The target is a DUF721 domain-containing protein from a bacterium of the Parcubacteria group, and the sequence shown may be one domain of it. "DUF" marks a domain of unknown function.

Target sequence: MPFEKLDNLMSGSLQRAGAAGKVRAAIVANTTLLVIKERFGSKTDQLIVRRFKDGKVTLVCGTSVLAEDIRLVANELIEEINHHLESDVVKQLVAVT

The site is a helical surface. Its middle is largely greasy: Ala19, Val23, Ala26, Ile27, Leu34, Val35 and Leu85. Polar and charged residues lie among and around these, including Arg16, Lys22, Asn30, Thr31, Glu38 and His84.

The binder is a 78-residue minibinder that meets this surface mainly with its third and fourth helices.

Starting binder sequence: PTKKDVRQEQKELSEKVAKEFGLSKKDEKEMLKAAQANKPEKLSEIVNILTKNGVPVRDTIKISDGFGRLLVKMLALQ

Structure prediction before any mutation:
Amino acid sequence: MPFEKLDNLMSGSLQRAGAAGKVRAAIVANTTLLVIKERFGSKTDQLIVRRFKDGKVTLVCGTSVLAEDIRLVANELIEEINHHLESDVVKQLVAVT
Amino acid sequence: PTKKDVRQEQKELSEKVAKEFGLSKKDEKEMLKAAQANKPEKLSEIVNILTKNGVPVRDTIKISDGFGRLLVKMLALQ
């Protein structure tokens, strides 16, 4: 699994563990944005990922309409994101304005 | 593996992607520059270049993961 392989490469160093975490977070954030932007299109022009931590992706949506749309289909989005990552790393999407 | 080896792998991945998806020489160079910045936040620049060139979402994710793996190798050498 590509995502699990990144974790294996980082074993053995505290510095590498911190760096791997940042790379992991960037990959999760970029994948999350790609999946959501594909589904909702131009509604996502203001969408950013604020943070990925402890399986939680925090999304700043720009509008309450998009935030509610994301909440309504969150489980479908999580499944699609994790499918692309080939690992169950995203547990929750938190949509805020 | 050395830092020079990882930089060469970054170059080879950039060339392969540019050939496969028809990226301009300018975009290939920008993608390689973003990869060789060796910063996690620069992965989004690679994603943006691929997206503007119409690379499918699945392929964009795989390519970004490939550059991410090379980034981890580079950071482990520092």
């Amino acid at each position: 699994m590509p995502f699990e392989k990144l974790d294996n490469l980082m074993s053995g160093s505290l510095q590498r563990a911190g760096a791997a975490g940042k790379v992991r977070a960037a990959i999760v954030a970029n994948t999350t944005l790609l999946v959501i932007k594909e589904r909702f299109g131009s509604k996502t022009d203001q969408l950013i990922v604020r943070r990925f931590k402890d399986g939680k992706v925090t999304l700043v949506c720009g509008t309450s309409v998009l935030a509610e749309d994301i909440r309504l289909v969150a489980n479908e989005l999580i499944e699609e994101i994790n499918h692309h990552l080939e690992s169950d790393v995203v547990k929750q999407l938190v949509a805020v304005t | 593996p050395t830092k020079k080896d990882v930089r060469q792998e970054q170059k080879e991945l950039s060339e392969k992607v540019a050939k496969e998806f028809g990226l301009s020489k300018k975009d290939e160079k920008e993608m390689l520059k973003a990869a060789q910045a060796n910063k996690p936040e620069k992965l989004s620049e690679i994603v943006n270049i691929l997206t503007k060139n119409g690379v499918p979402v699945r392929d964009t994710i795989k390519i970004s993961d490939g550059f991410g793996r090379l980034l981890v190798k580079m950071l482990a050498l520092q």

On helix 3, the binder's Pro40 lies against the target's Lys22 and Val23, and its Val47 against Asn30 and Leu34. On helix 4, Val57 meets Glu38, Thr60 meets Leu34, and Ile61 sits between Thr31 and His84. Further along, Leu71 and Val72 reach Val23, Leu75 covers Ala19, and Ala76 touches Arg16. Every structure and every binding effect described here is computed; nothing has been measured. Each variant is compared with the reference, the best design so far, which at first is the starting binder.

### P40R + V57A

This variant is predicted to be strongly deleterious, so the reference stays as it is. In the reference, Pro40 (helix 3) contacts the target's Lys22 and Val23, while Val57 (helix 4) contacts Glu38. With both replacements the model no longer places the binder dependably, so there are no new contacts to read. One likely factor is charge: Arg40 would bring a positive group towards the positive Lys22. The pair was tested together, so the share due to V57A is unknown.

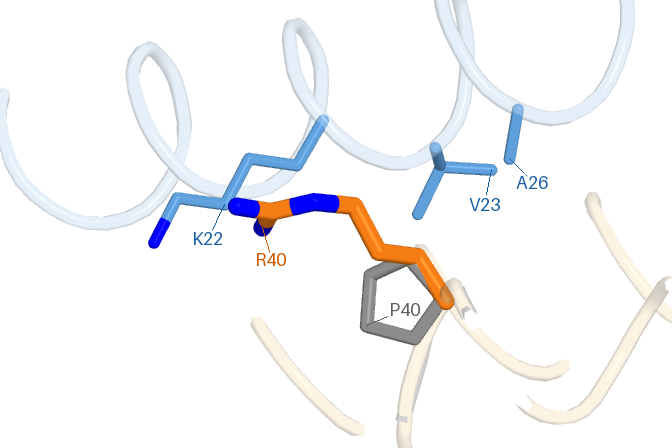
P40R, with the old side chain in gray, the new one in orange and the target's Lys22, Val23 and Ala26 in blue. Dashes in these pictures mark polar contacts in a single prediction; some don't hold up in repeat predictions, and the text doesn't count them.

### T60R + Q78S

Computed binding goes down sharply, and neither replacement is kept. Thr60, on helix 4, rests against the target's Leu34; Gln78, at the chain's end, only grazes Gln15. Again the model gives no reliable placement. Arg60 is probably the heavier burden, since it puts a long, charged side chain where a small one met a greasy leucine, though the pairing leaves this unproven.

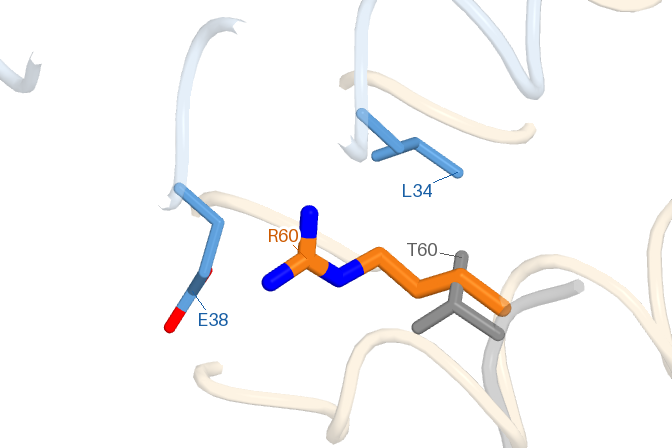
T60R beside the target's Leu34 and Glu38.

### R58G + I61V

The variant comes out far behind in the prediction, and the reference is unchanged. Both positions are on helix 4. Arg58 makes only slight contact with the target's His83 and His84, whereas Ile61 is well packed against Thr31 and His84. The binding pose is lost to the model. Both replacements remove side-chain bulk, which may leave this patch underfilled, but the two effects cannot be separated.

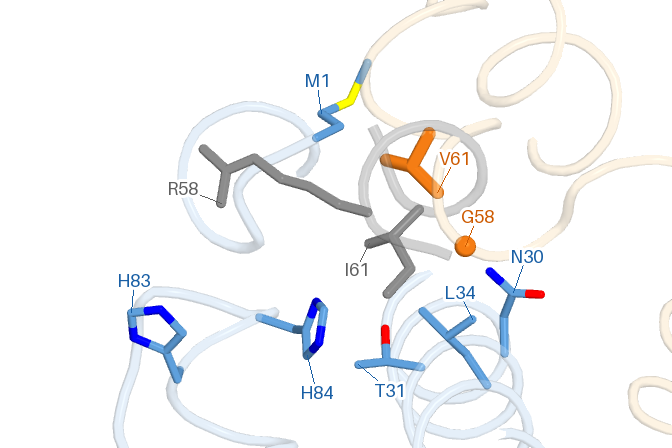
R58G and I61V near the target's Met1, Asn30, Thr31, Leu34, His83 and His84.

### V57L + T60S

This pair is predicted to be severely damaging and is dropped. Val57 meets the target's Glu38 and Thr60 meets Leu34, one helical turn apart on helix 4. The changes look mild, one side chain growing and the other shrinking, yet the model cannot settle on a bound arrangement. Perhaps the fit here is sensitive to size, but without a trustworthy pose the contacts cannot confirm it.

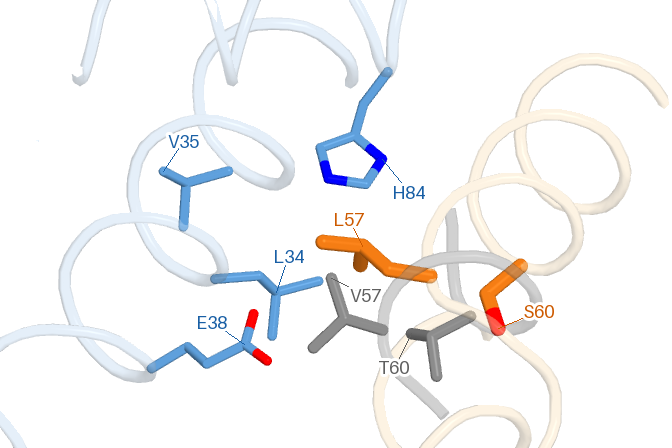
V57L and T60S near the target's Leu34, Val35, Glu38 and His84.

### I61L + D65V

The double replacement is expected to be a weaker binder, so the reference carries on unaltered. On helix 4, Leu61 keeps the contacts with the target's Thr31 and His84 and adds Leu34. Asp65 had only brushed Pro2, Leu6 and Ile27; Val65 now packs properly against Ile27. By contacts alone this should look like a gain, so the contacts do not explain the result.

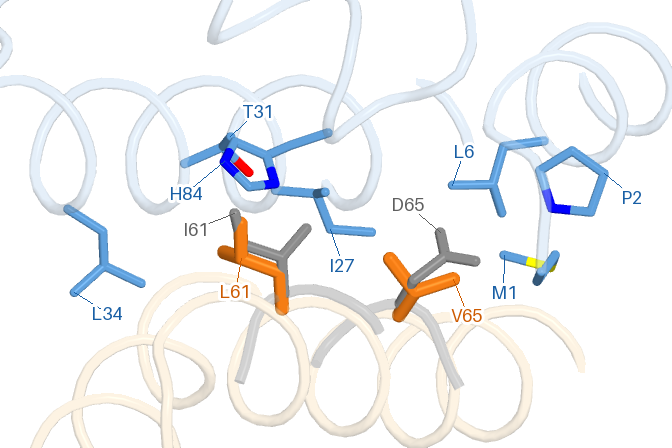
I61L and D65V near the target's Met1, Pro2, Leu6, Ile27, Thr31, Leu34 and His84.

### D65L + L70I

This variant comes out ahead in the prediction, and both replacements are carried forward into a new reference. Asp65 (helix 4) had only light contact with the target's Pro2, Leu6 and Ile27. Leu65 packs against Ile27 and Leu85. Residue 70, also on helix 4, has no steady contact with the target either before or after. Swapping a charged side chain for a greasy one beside greasy neighbours plausibly helps, although L70I was never tested apart from it.

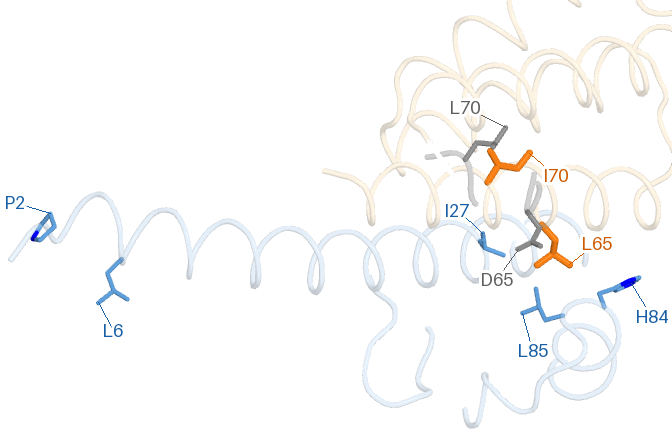
D65L and L70I near the target's Pro2, Leu6, Ile27, His84 and Leu85.

### L65W + A76S

Measured against the new reference, this pair is predicted to be deleterious, and Leu65 and Ala76 remain. Trp65 holds on to the same two target residues as Leu65, Ile27 and Leu85. Ser76, near the end of helix 4, loses the faint touch that Ala76 had on Arg16, and the unchanged Arg58 no longer packs on His84. The bulk of tryptophan may disturb its surroundings, but A76S could also contribute.

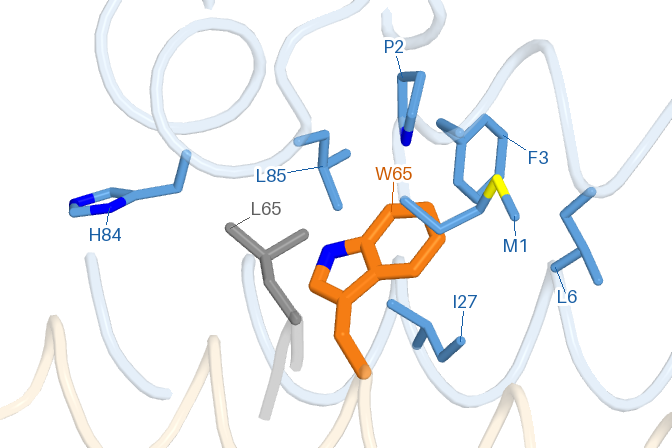
L65W near the target's Met1, Pro2, Phe3, Leu6, Ile27, His84 and Leu85.

### L75R + A76L

Computed binding falls heavily, and the reference stands. Leu75, late in helix 4, covers the target's Ala19. Arg75 instead contacts Ala17, and its side chain hydrogen-bonds to that residue's backbone. Leu76 finds no steady partner. The whole binder shifts, and Leu65 exchanges Leu85 for Leu6. The new hydrogen bond evidently does not make up for the change; a charged group replacing a greasy one is a reasonable suspect, with A76L not ruled out.

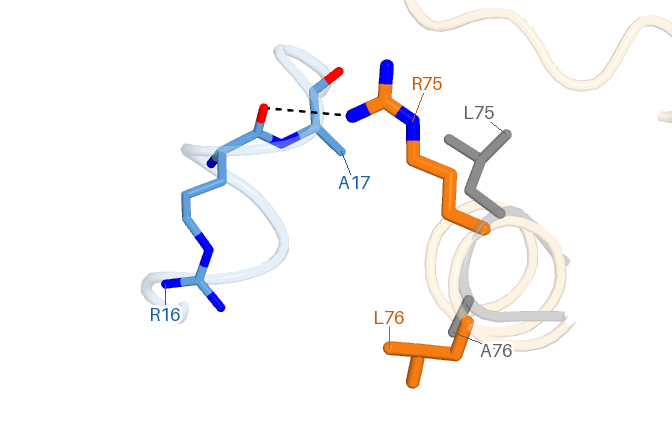
L75R and A76L near the target's Arg16 and Ala17, with the old binder laid onto the new pose.

### S64L + V72T

This variant is predicted to be advantageous, and both replacements join the reference. Ser64, on helix 4, had no steady target contact; Leu64 packs against Ile27. Val72, further down the helix, had packed on Val23, and Thr72 barely reaches it. Leu65 also gives up its contact with Leu85. The likeliest source of the gain is the new greasy contact at Ile27, outweighing what is lost, but the two replacements arrived together.

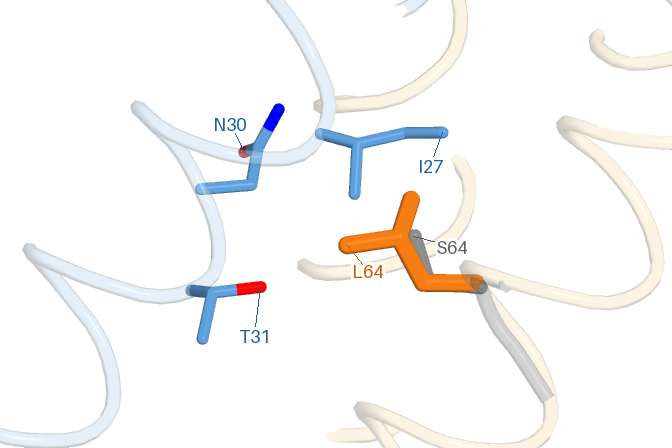
S64L near the target's Ile27, Asn30 and Thr31.

### P40S + V47L

With the updated reference as the yardstick, the pair is expected to be a weaker binder and is not kept. Both positions are on helix 3. Ser40 keeps the target's Val23 but loses Lys22; Leu47 keeps Asn30 but loses Leu34. Leu64 also loses its packing on Ile27. Fewer greasy contacts fit the lower prediction, though which replacement matters more is open.

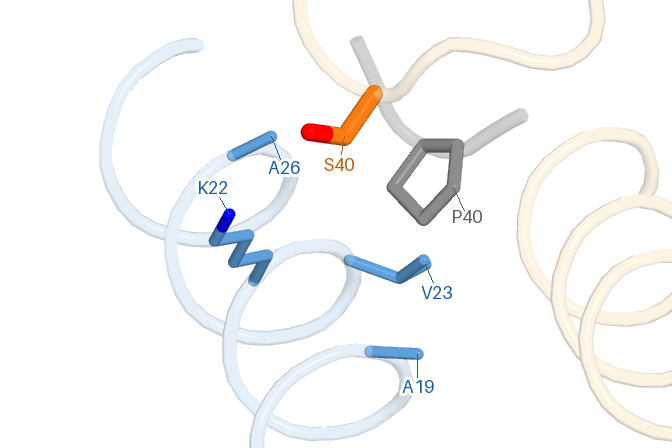
P40S near the target's Ala19, Lys22, Val23 and Ala26.

### V47D + I61M

The prediction here is strongly unfavourable, and the reference does not change. Val47 (helix 3) packs on the target's Asn30 and Leu34, and Ile61 (helix 4) on Thr31 and His84. The model finds no dependable pose for the variant. Asp47 would set a negative charge against greasy Leu34, a probable handicap, while the effect of I61M is hidden by the pairing.

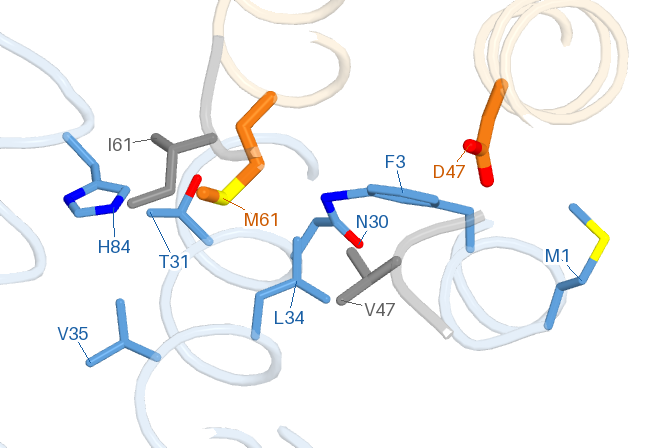
V47D and I61M near the target's Met1, Phe3, Asn30, Thr31, Leu34, Val35 and His84.

### T51E + V57T

This variant is predicted to be neutral, so the reference is retained. Thr51, at the end of helix 3, barely met the target's Leu34; Glu51 packs on it and forms a salt bridge with Lys37. On helix 4, Thr57 keeps Val57's contacts with Leu34 and Glu38. Opposite charges make the salt bridge sensible, yet no net gain is predicted. One replacement could be offsetting the other, or both may matter little.

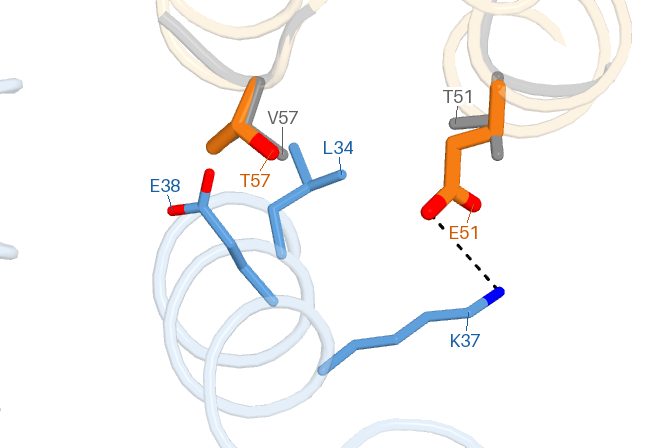
T51E and V57T near the target's Leu34, Lys37 and Glu38.

### I61N + L75Q

Computed binding goes down by a large margin, and both replacements are discarded. Asn61 still touches the target's Thr31 and His84, and gains a hydrogen bond to Thr31. Gln75 loses Leu75's packing on Ala19 and only skims Ala20 and Val23. The binder shifts, Val57 loses Leu34 and Arg58 loses His84. Two greasy side chains have become polar, a plausible cost that one hydrogen bond does not repay.

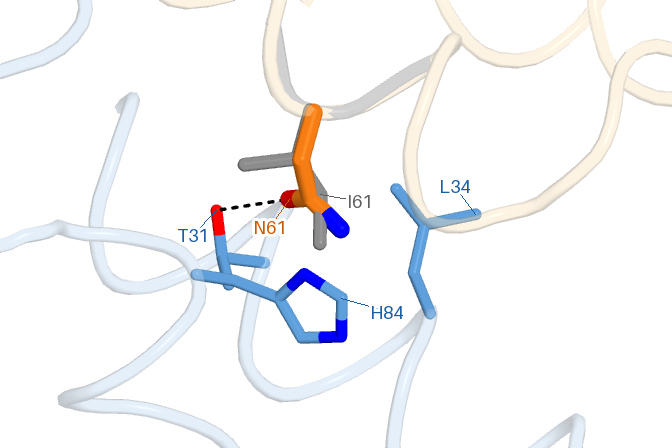
I61N near the target's Thr31, Leu34 and His84, with the old binder laid onto the new pose.

### L43F + Q78F

The pair is predicted to be tolerated, with no clear change either way, and the reference stays. Leu43, on helix 3, lightly touches the target's Val23, Ala26, Ile27 and Asn30; Phe43 packs firmly on Ile27. At the chain's end, residue 78 just grazes Arg16 in both versions. Meanwhile Leu64 moves from Ile27 to Asn30. Phe43 may simply take over the surface that Leu64 gives up.

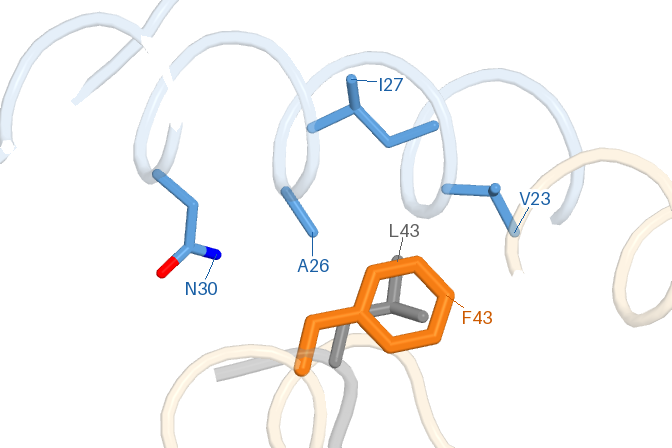
L43F near the target's Val23, Ala26, Ile27 and Asn30.

### I61K + T72S

This variant falls far behind in the prediction and is rejected. Lys61 keeps the target's His84 but loses Thr31. Ser72 touches Val23 as faintly as Thr72 did. Elsewhere, Arg58 loses His84, and Leu64 trades Ile27 for Asn30. Placing a charge where a greasy side chain had packed is the likelier problem, given how little residue 72 changes, but the replacements were not separated.

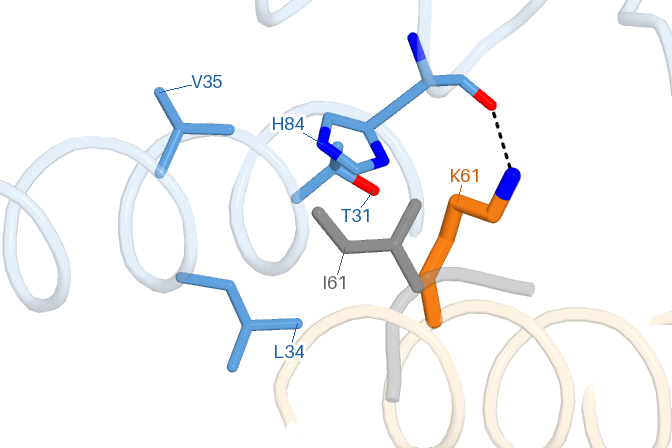
I61K near the target's Thr31, Leu34, Val35 and His84.

### S44M + I61M

The model expects a much weaker binder, and the reference remains in place. Ser44, on helix 3, barely touches the target's Asn30; Met44 brushes Asn30 and Leu33. Met61 retains both of Ile61's partners, Thr31 and His84. With the listed contacts nearly intact, they give no explanation for so large a drop.

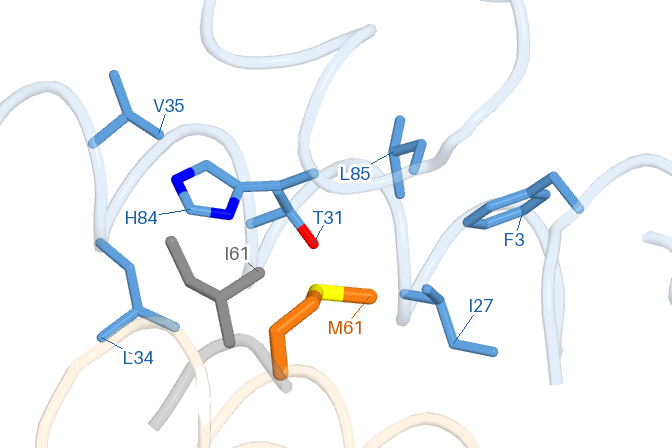
I61M near the target's Phe3, Ile27, Thr31, Leu34, Val35, His84 and Leu85.

### The best design and what this target wants

The best design overall is the starting binder with D65L, L70I, S64L and V72T. Its computed binding is far above that of the start, and its predicted interface is confident.

Final binder sequence: PTKKDVRQEQKELSEKVAKEFGLSKKDEKEMLKAAQANKPEKLSEIVNILTKNGVPVRDTIKILLGFGRILTKMLALQ

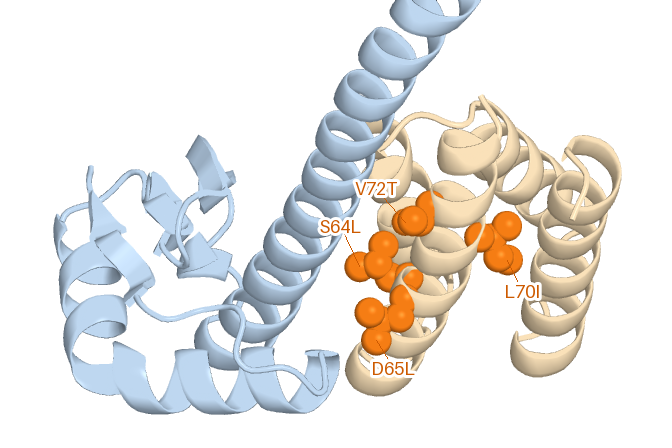
The whole final complex, with the target in pale blue, the binder in pale orange and the side chains that differ from the start as orange spheres.

The predictions favor a binder that lays a mostly greasy helix 4 along this surface, supported by helix 3. The clearest position is 61: Ile61 sits against the target's Thr31 and His84, and every variant that replaced it, with Val, Leu, Met, Asn or Lys, came out behind. Each had a partner replacement, so the evidence is consistent rather than isolated. Keeping isoleucine is the safest reading, even though contacts do not always show why.

Near Ile27, leucine at 64 and 65 is favored. Both arrived in improved pairs, replacing a polar and a charged residue. Size or shape still seems to matter at 65, where the pairs containing Val or Trp did worse.

At 75, leucine over Ala19 is preferred to Arg or Gln. At 47, valine against Asn30 and Leu34 is preferred to Leu or Asp, and at 40, proline beside Lys22 and Val23 is preferred to Arg or Ser. Small Thr60 suits Leu34 better than Arg or Ser in the pairs tried. Position 57 is less clear: the pairs with Ala or Leu fared badly, while Thr was tolerated alongside T51E.

What to avoid, then, is charge or added polarity where greasy side chains pack, and trust in a single new polar contact to rescue a disturbed fit. The edges are more forgiving: T51E gained a salt bridge to Lys37 and L43F gained packing on Ile27, yet neither pair moved the prediction. Since nearly all these lessons come from paired replacements, testing each one singly would be the natural next step.